# Side-chain changes in a nanobody against a DUF3000 protein

The starting design was a nanobody modelled against the strands and adjoining loops of a DUF3000 domain-containing protein from Propionibacteriaceae.

Target sequence: MAADSDETAARQRFDSLVVAIEQFHWRADVSVQTIAAPQRLAEYSYALEADLGRHDEELGSGRLVMLHDPLGSDAWQGTHRLVSLVRADTDFELVTDPLIGEVGWSWFTEALDERKARYRAPAGTVTVVSSRFFGDMNTEPDRAEVEIRTSWTPVLDATTDITAHLAAWQALICHVAGLPPLPEGISPLIPRPWQGPSRDLGDELNNE

Starting nanobody: EVQLVESGGGLVQAGGSLRLSCVASGIDLDMAIMAWYRQPPGNERDWVATIFGDRTAYADSVKGRFTVSRDNAKNTLYLQMNSLEPEDTATYYCWDYYARIWGQGTLVTVSS

Here is the predicted structure of the unmutated complex.
Amino acid sequence: MAADSDETAARQRFDSLVVAIEQFHWRADVSVQTIAAPQRLAEYSYALEADLGRHDEELGSGRLVMLHDPLGSDAWQGTHRLVSLVRADTDFELVTDPLIGEVGWSWFTEALDERKARYRAPAGTVTVVSSRFFGDMNTEPDRAEVEIRTSWTPVLDATTDITAHLAAWQALICHVAGLPPLPEGISPLIPRPWQGPSRDLGDELNNE
Amino acid sequence: EVQLVESGGGLVQAGGSLRLSCVASGIDLDMAIMAWYRQPPGNERDWVATIFGDRTAYADSVKGRFTVSRDNAKNTLYLQMNSLEPEDTATYYCWDYYARIWGQGTLVTVSS
């Protein structure tokens, strides 16, 4: 074999993380699928998309990328990086709160802290978009959307694995969508698990 | 809502240089995974470059000739293209990986 033994070991460690992600037990109302990772942003990458829904209605969604460079970087303070987008449509009055930025950031950090998902170098933004309709247009409701973009370096060792970070990320999606957190081990009562937008999408991820 | 507007395309002779701009609104580019793609006439879009934070990546065909960068104060993504070749002729698009939003594109024509 011409490959460096360090390179082989790094690939094996990354593959083990991917297996752990693929074996993670998501909530019944969260539908997850693997998606194309960004091109060549790191030596190893893995990406997934999660959709939170009930009664065939999407409540929120997220996309998560895991990046790994065995040499790491100073900016990451480590060799792995998780990069996330979480978004949901929400009540107009909530997103007009002048503290929504601080609140959104606290949702992110509390999700990790409560699950003891140790991390370094967190960064992120909270973006809100709202539209208010005026005039005699009784069929056009006010619209609001919250988007939280974050990145952080997971601390992964013998005592902490990636699953704590997935649990935190799932909790963040649910919180942004306005759902209360569930007790550990309890799934919401849903007549059937939501299948996500992919049941009726076709190939929409390749469009705009 | 995210909007991306590309500009800076035009006609340039082989060996020349051109800088493309992509002005973004509705997102903070500092936290975005952004990319440039190009679509040669009659062909599919090809990946050109990606930027996230201080990391950049390039397609082999442009490596060493093109540089992607970002000006956070102007919320603008750039593609500096040097040593242009006729094969670089294409409509160039910027792309937000997470929002899956394309710009309208800017045409670059490299004459031999």
């Amino acid at each position: 074999m011409a490959a460096d033994s360090d390179e082989t070991a790094a690939r094996q460690r990354f593959d083990s993380l991917v297996v752990a992600i693929e074996q993670f037990h998501w909530r019944a109302d969260v539908s997850v699928q693997t998606i194309a990772a960004p091109q060549r942003l790191a030596e190893y990458s893995y990406a997934l998309e999660a959709d939170l829904g009930r009664h065939d209605e999407e409540l929120g969604s997220g996309r998560l990328v895991m990046l790994h460079d065995p040499l790491g970087s100073d900016a990451w303070q480590g060799t792995h990086r998780l990069v996330s987008l979480v978004r949901a449509d929400t009540d107009f009055e909530l997103v007009t709160d002048p503290l929504i930025g601080e609140v959104g950031w606290s949702w992110f950090t509390e999700a990790l802290d409560e699950r003891k998902a140790r991390y370094r170098a967190p960064a992120g933004t909270v973006t809100v978009v709202s539209s208010r309709f005026f005039g005699d247009m009784n069929t056009e409701p006010d619209r609001a959307e919250v988007e939280i973009r974050t990145s952080w370096t997971p601390v992964l060792d013998a005592t902490t694995d990636i699953t704590a970070h997935l649990a935190a990320w799932q909790a963040l999606i649910c919180h942004v969508a306005g759902l209360p957190p569930l007790p550990e081990g309890i799934s919401p009562l849903i007549p059937r698990p939501w299948q996500g937008p992919s049941r009726d999408l076709g190939d929409e991820l390749n469009n705009e | 809502e995210v909007q991306l507007v590309e500009s800076g395309g035009g006609l340039v002779q082989a060996g020349g240089s051109l800088r493309l701009s992509c002005v973004a609104s509705g997102i903070d580019l500092d936290m975005a995974i952004m990319a440039w793609y190009r679509q040669p006439p009659g062909n599919e879009r090809d990946w050109v470059a990606t930027i996230f934070g201080d990391r950049t990546a390039y397609a082999d065909s442009v490596k060493g000739r093109f540089t992607v960068s970002r000006d956070n104060a102007k919320n603008t993504l750039y593609l500096q293209m040097n040593s242009l070749e006729p094969e670089d002729t294409a409509t160039y698009y910027c792309w937000d990986y997470y929002a899956r939003i394309w710009g309208q594109g800017t045409l670059v024509t490299v004459s031999s």

Every structure and outcome here was computed, not measured in an experiment. Numbering runs sequentially along each chain rather than by an antibody scheme.

The nanobody's I33, F52, Y97 and Y98 covered a hydrophobic patch formed by target P38, L41, V65, V83 and L85, while its M31 lay against target A123 to T125, R149 and T150. Around them, nanobody R55, D60, D96 and R100 formed salt bridges with target D69, R40, R149 and E49, respectively.

## Round 1: A32Q+Y58F+Y97F

A32Q+Y58F+Y97F scored below the starting design, which remained the baseline. Q32 gained a hydrogen bond to target R149, and the backbones of F58 and F97 bonded to target R40 and R63. However, removing the Y97 hydroxyl cost the bond to the target's A36 backbone, and the pose shifted, stripping away some of M31's packing. These losses may have outweighed the gains.

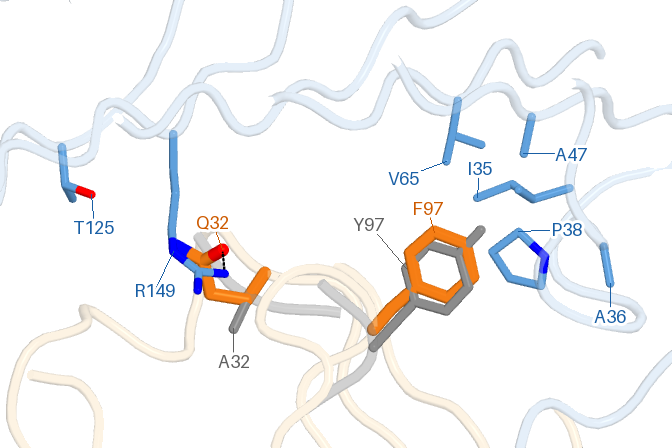
Y97F and A32Q near target A36, P38, V65 and R149, with old side chains gray, new ones orange and target residues blue. Dashes in these pictures mark polar contacts in a single prediction; the discussion ignores those that don't recur across predictions.

## Round 2: D54V+D96M+Y97M

With D54V+D96M+Y97M, the modelled interface deteriorated. Position 54 had made little contact, but CDR3 lost both its salt bridge to target R149 and its tyrosine contacts around target P38. The nanobody adopted a different pose, with M97 against target L94 and W107, suggesting that D96, Y97 or both helped set the original orientation.

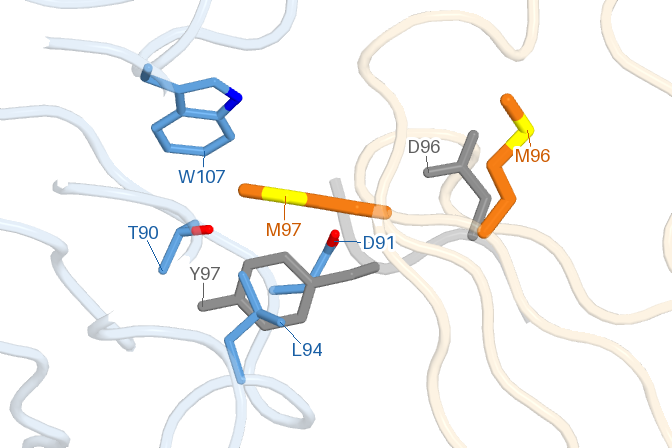
Y97M and D96M near target L94 and W107, with the old binder laid onto the new pose.

## Round 3: G26L+F52A+D54N

G26L+F52A+D54N scored far below the baseline. Positions 26 and 54 only grazed the target before and after. In CDR2, F52 had spanned target L41 and V83, whereas alanine reached only L41; Y98 also lost its backbone bond to target R63. The missing ring is the likeliest cause, though it was not tested alone.

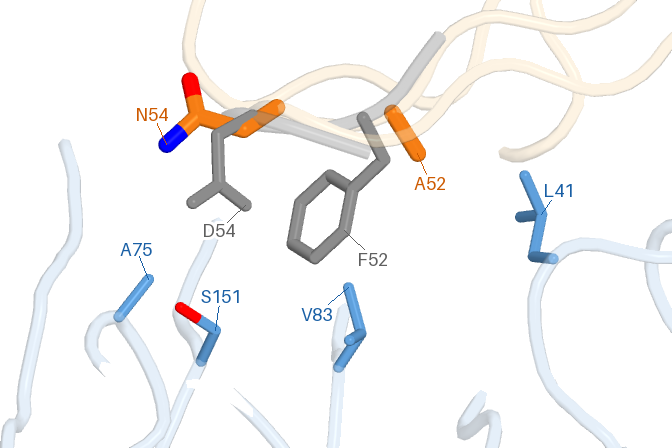
F52A and D54N with target L41, A75 and V83.

## Round 4: Y98T

Y98T improved the modelled interface greatly and became the baseline. This CDR3 tyrosine had lain across target R63, V65 and V83 to L85, with hydrogen bonds to R63 and V83. Threonine kept the packing on target L85 and bonded to R149 instead. Elsewhere, F52 gained target L67 and M31 lost target T125. Possibly the tyrosine was too bulky to sit comfortably here, despite its wider reach.

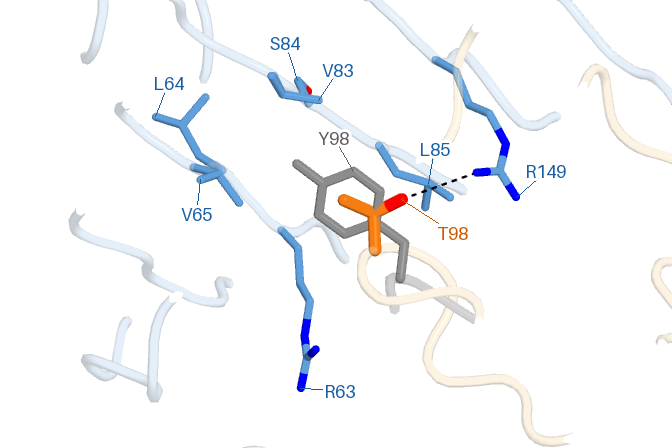
Y98T among target R63, V83, L85 and R149.

## Round 5: R55K

R55K scored about level with the baseline and was not kept. Lysine preserved CDR2's salt bridge to target D69 and its contact with W76, while packing against target L41 replaced a hydrogen bond to that residue's backbone. Either positive side chain seemed adequate.

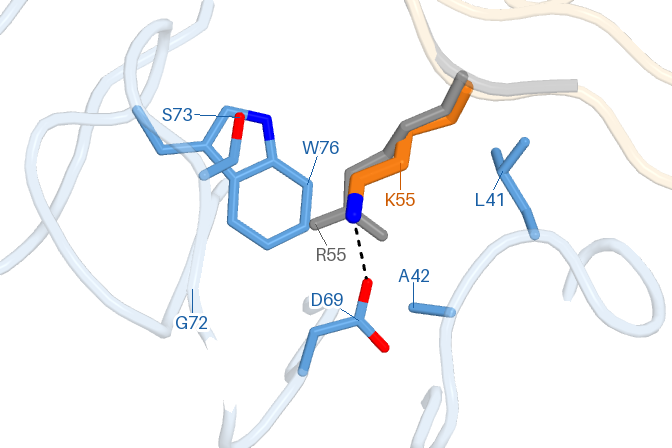
R55K beside target L41, D69 and W76.

## Round 6: I33D+Y58Q+Y97E

The modelled interface deteriorated sharply with I33D+Y58Q+Y97E. The variant could not be placed reliably, so its contacts are unknown. Y58 had bonded to target R40 through its backbone, and I33 and Y97 had both touched target P38 and V65. Burying carboxylates on such a hydrophobic surface is costly, which could explain the result.

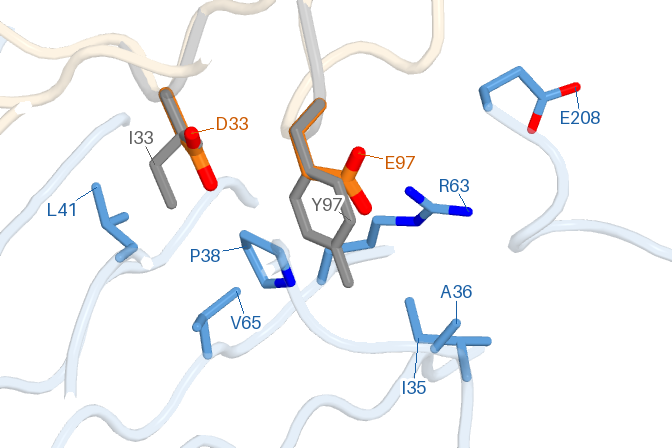
Y97E and I33D near target P38, L41 and V65, with the variant laid onto the earlier design's pose.

## Round 7: Y97E

Y97E alone left the score essentially unchanged, and tyrosine stayed. Glutamate still touched target P38 but gave up the bonds to A36 and R63 and the packing on A37 and V65. The contacts do not explain this tolerance. It does suggest that round 6 owed more to I33D, or to the combination, than to Y97E itself.

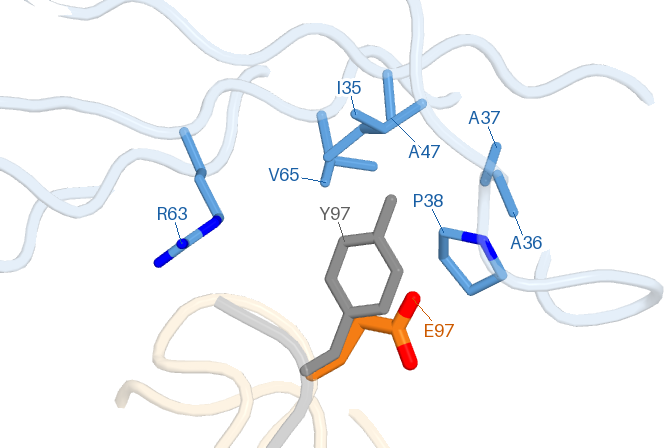
Y97E with target A36, P38, R63 and V65.

## Round 8: I33V

I33V scored below the baseline. This CDR1 isoleucine had reached target P38, L41, V65 and V83, but valine, one carbon smaller, touched only P38. A new contact between framework R45 and target L205 evidently did not compensate. The patch appeared to need isoleucine's extra reach.

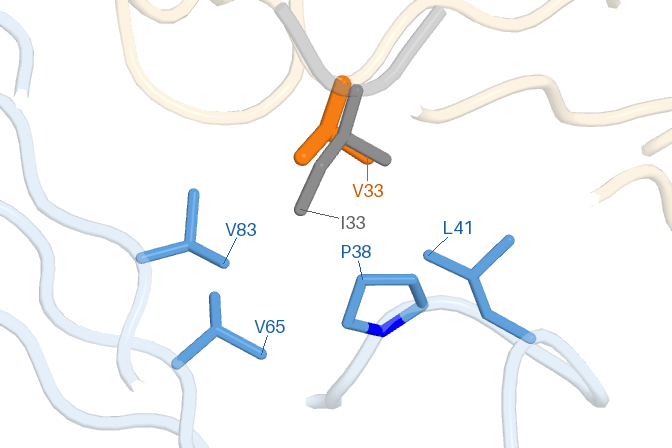
I33V with target P38, L41, V65 and V83.

## Round 9: Y58E

Y58E made no appreciable difference to the score and was dropped. The backbone bond from this CDR2 position to target R40 faded to a marginal contact, while framework Y37 picked up target L205. The ring at 58 probably contributed little.

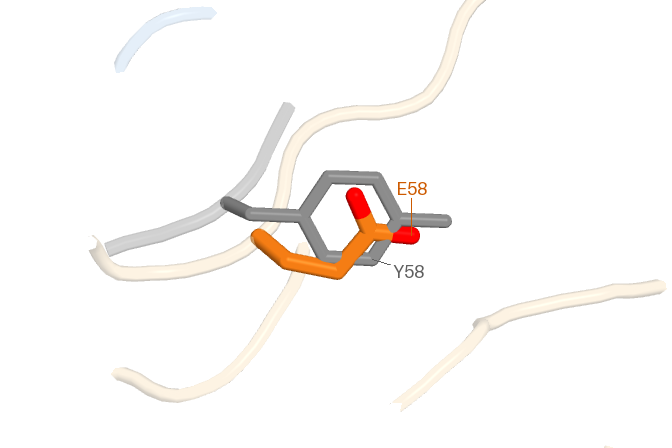
Y58E, with no target residue close enough to be drawn.

## Round 10: M31N

With M31N the score held roughly steady, so methionine remained. Asparagine kept CDR1's contact with target A123 and R149, lost G124 and T150, and hydrogen-bonded to target S151. The polar bond may have offset the lost packing.

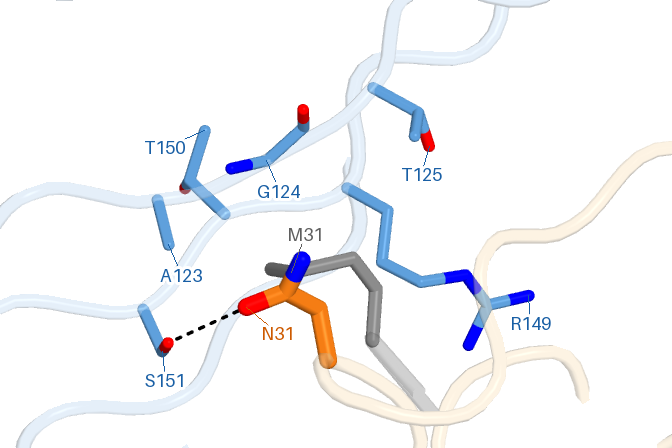
M31N beside target A123, R149 and S151.

## Round 11: A57T+Y97E+R100F

The modelled interface deteriorated under A57T+Y97E+R100F. T57 added a bond to the target's R40 backbone, E97 again retained only target P38, and F100 packed against target I35 and R63 without the salt bridge to E49. Since Y97E was neutral alone, the other changes or their combination with it presumably caused the drop.

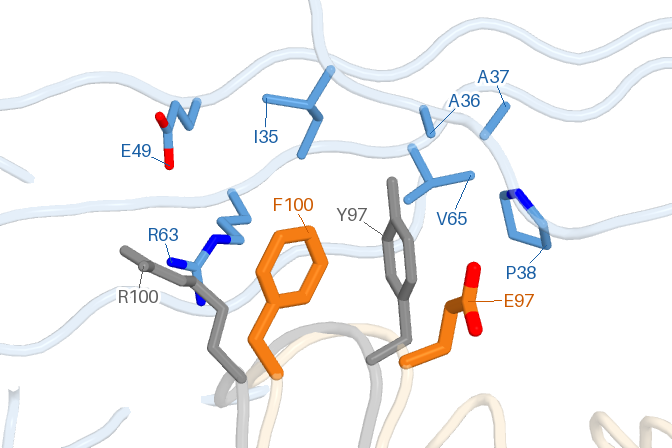
Y97E and R100F near target I35, P38, E49 and R63.

## Round 12: A57P+T98L+R100N

A57P+T98L+R100N scored above the baseline and replaced it. Proline extended position 57's packing from target R40 to L41. Leucine traded the hydrogen bond to target R149 for broader contact along V83, S84 and L85. Asparagine lost the salt bridge to target E49 but stayed against R63 without arginine's repelling charge. Better packing and less repulsion are both plausible, though no change was isolated.

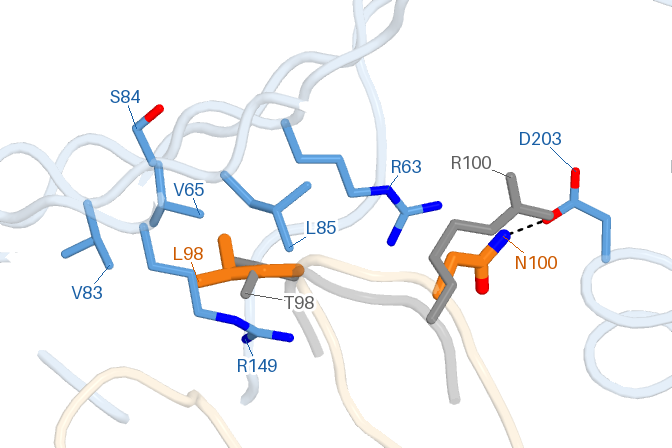
T98L and R100N with target R63, V83, L85 and R149.

## Round 13: F52L+P57L+N100E

F52L+P57L+N100E scored below the new baseline. L52 held target L41 but lost L67 and V83, while L57 kept proline's partners. E100 formed a salt bridge with target R63 but sat near the like-charged E49. The D60 bridge to target R40 also disappeared, as did Y97's packing on target A36 and L98's on target V83. As in round 3, the decline accompanied removal of the F52 ring.

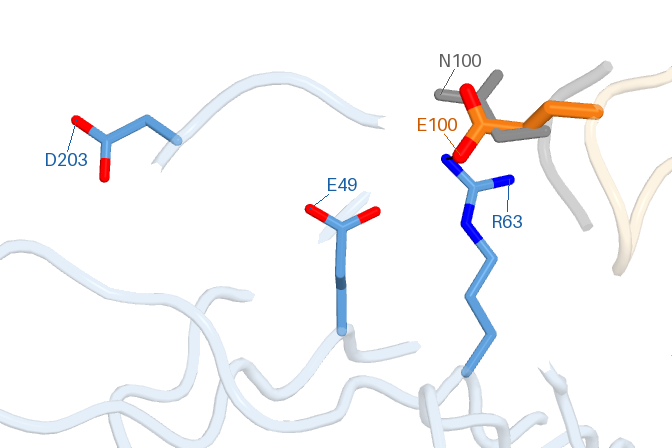
N100E with target E49, R63 and D203.

## Round 14: M31A+Y58R+L98I

With M31A+Y58R+L98I, the modelled interface deteriorated. Alanine surrendered methionine's packing around target A123 and R149, and R58 lost the backbone bond to target R40. I98 kept leucine's contacts and added target R63. Truncating M31 seems the likeliest cause, since losing the bond at 58 was tolerated in round 9.

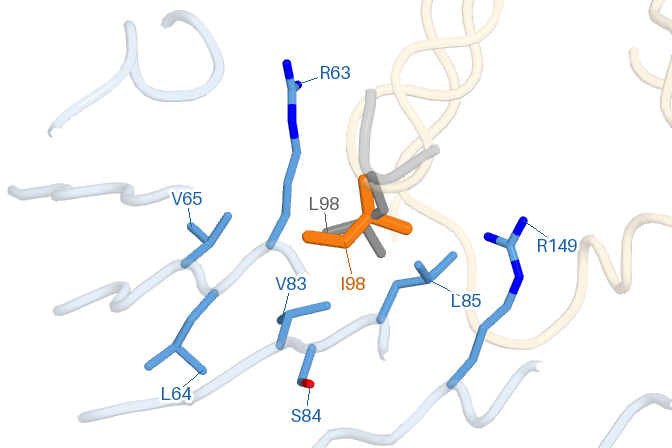
L98I among target R63, V83, S84 and L85.

## Round 15: G26S+T50L+A99N

G26S+T50L+A99N scored on a par with the baseline and was not adopted. Position 26 stayed peripheral, while L50 extended its packing from target L41 to P38 and Q39. N99 kept the backbone bond to target R87, added side-chain bonds to R87 and E147, and touched L85. Why these additions brought no gain is unclear from the contacts.

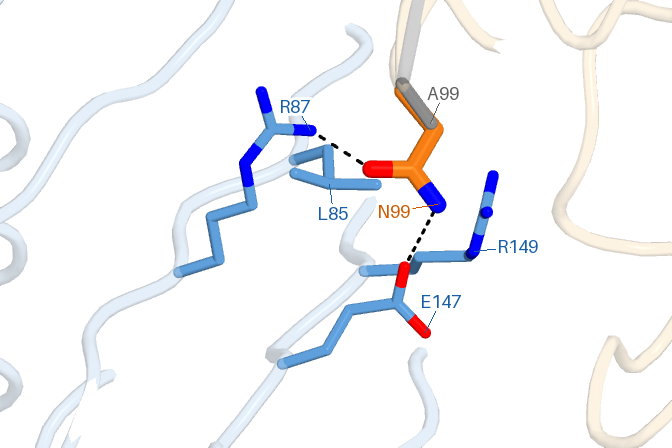
A99N near target L85, R87 and E147.

## The resulting design: A57P+Y98L+R100N

The best design came from round 12, building on round 4. It scored far above the start, with a confidently predicted interface.

Final nanobody: EVQLVESGGGLVQAGGSLRLSCVASGIDLDMAIMAWYRQPPGNERDWVATIFGDRTPYADSVKGRFTVSRDNAKNTLYLQMNSLEPEDTATYYCWDYLANIWGQGTLVTVSS

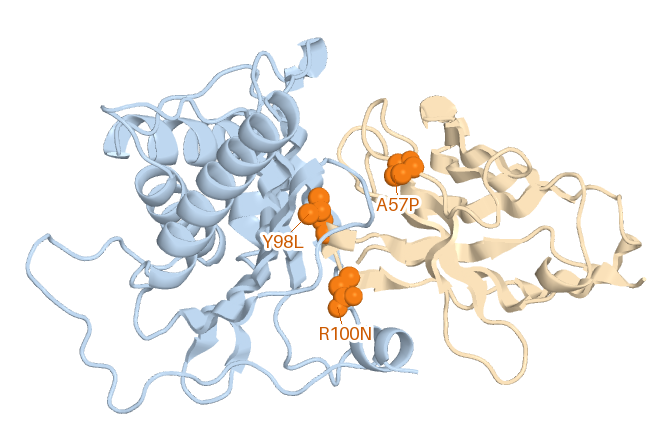
The whole final complex, with the target pale blue, the binder pale orange and the side chains changed by A57P+Y98L+R100N as orange spheres.

## What this target wants from a binder

The predictions favor hydrophobic coverage of target P38, L41 and V83, with isoleucine at nanobody position 33 and probably phenylalanine at 52. At 98, facing target L85, they favor something smaller than tyrosine: threonine gave a large gain alone, and leucine served in the best design alongside P57 and a neutral N100 near the target's oppositely charged E49 and R63.

Around that core, the best model kept salt bridges from nanobody positions 55, 60 and 96 to target D69, R40 and R149. Position 55 accepted arginine or lysine, 31 methionine or asparagine, and 58 and 97 each tolerated glutamate alone.

The predictions argue against shortening I33 and, less directly, against putting a charge there, trimming F52, reducing M31 to alanine, or replacing D96 and Y97 together. Extra contacts alone did not reliably improve the modelled interface.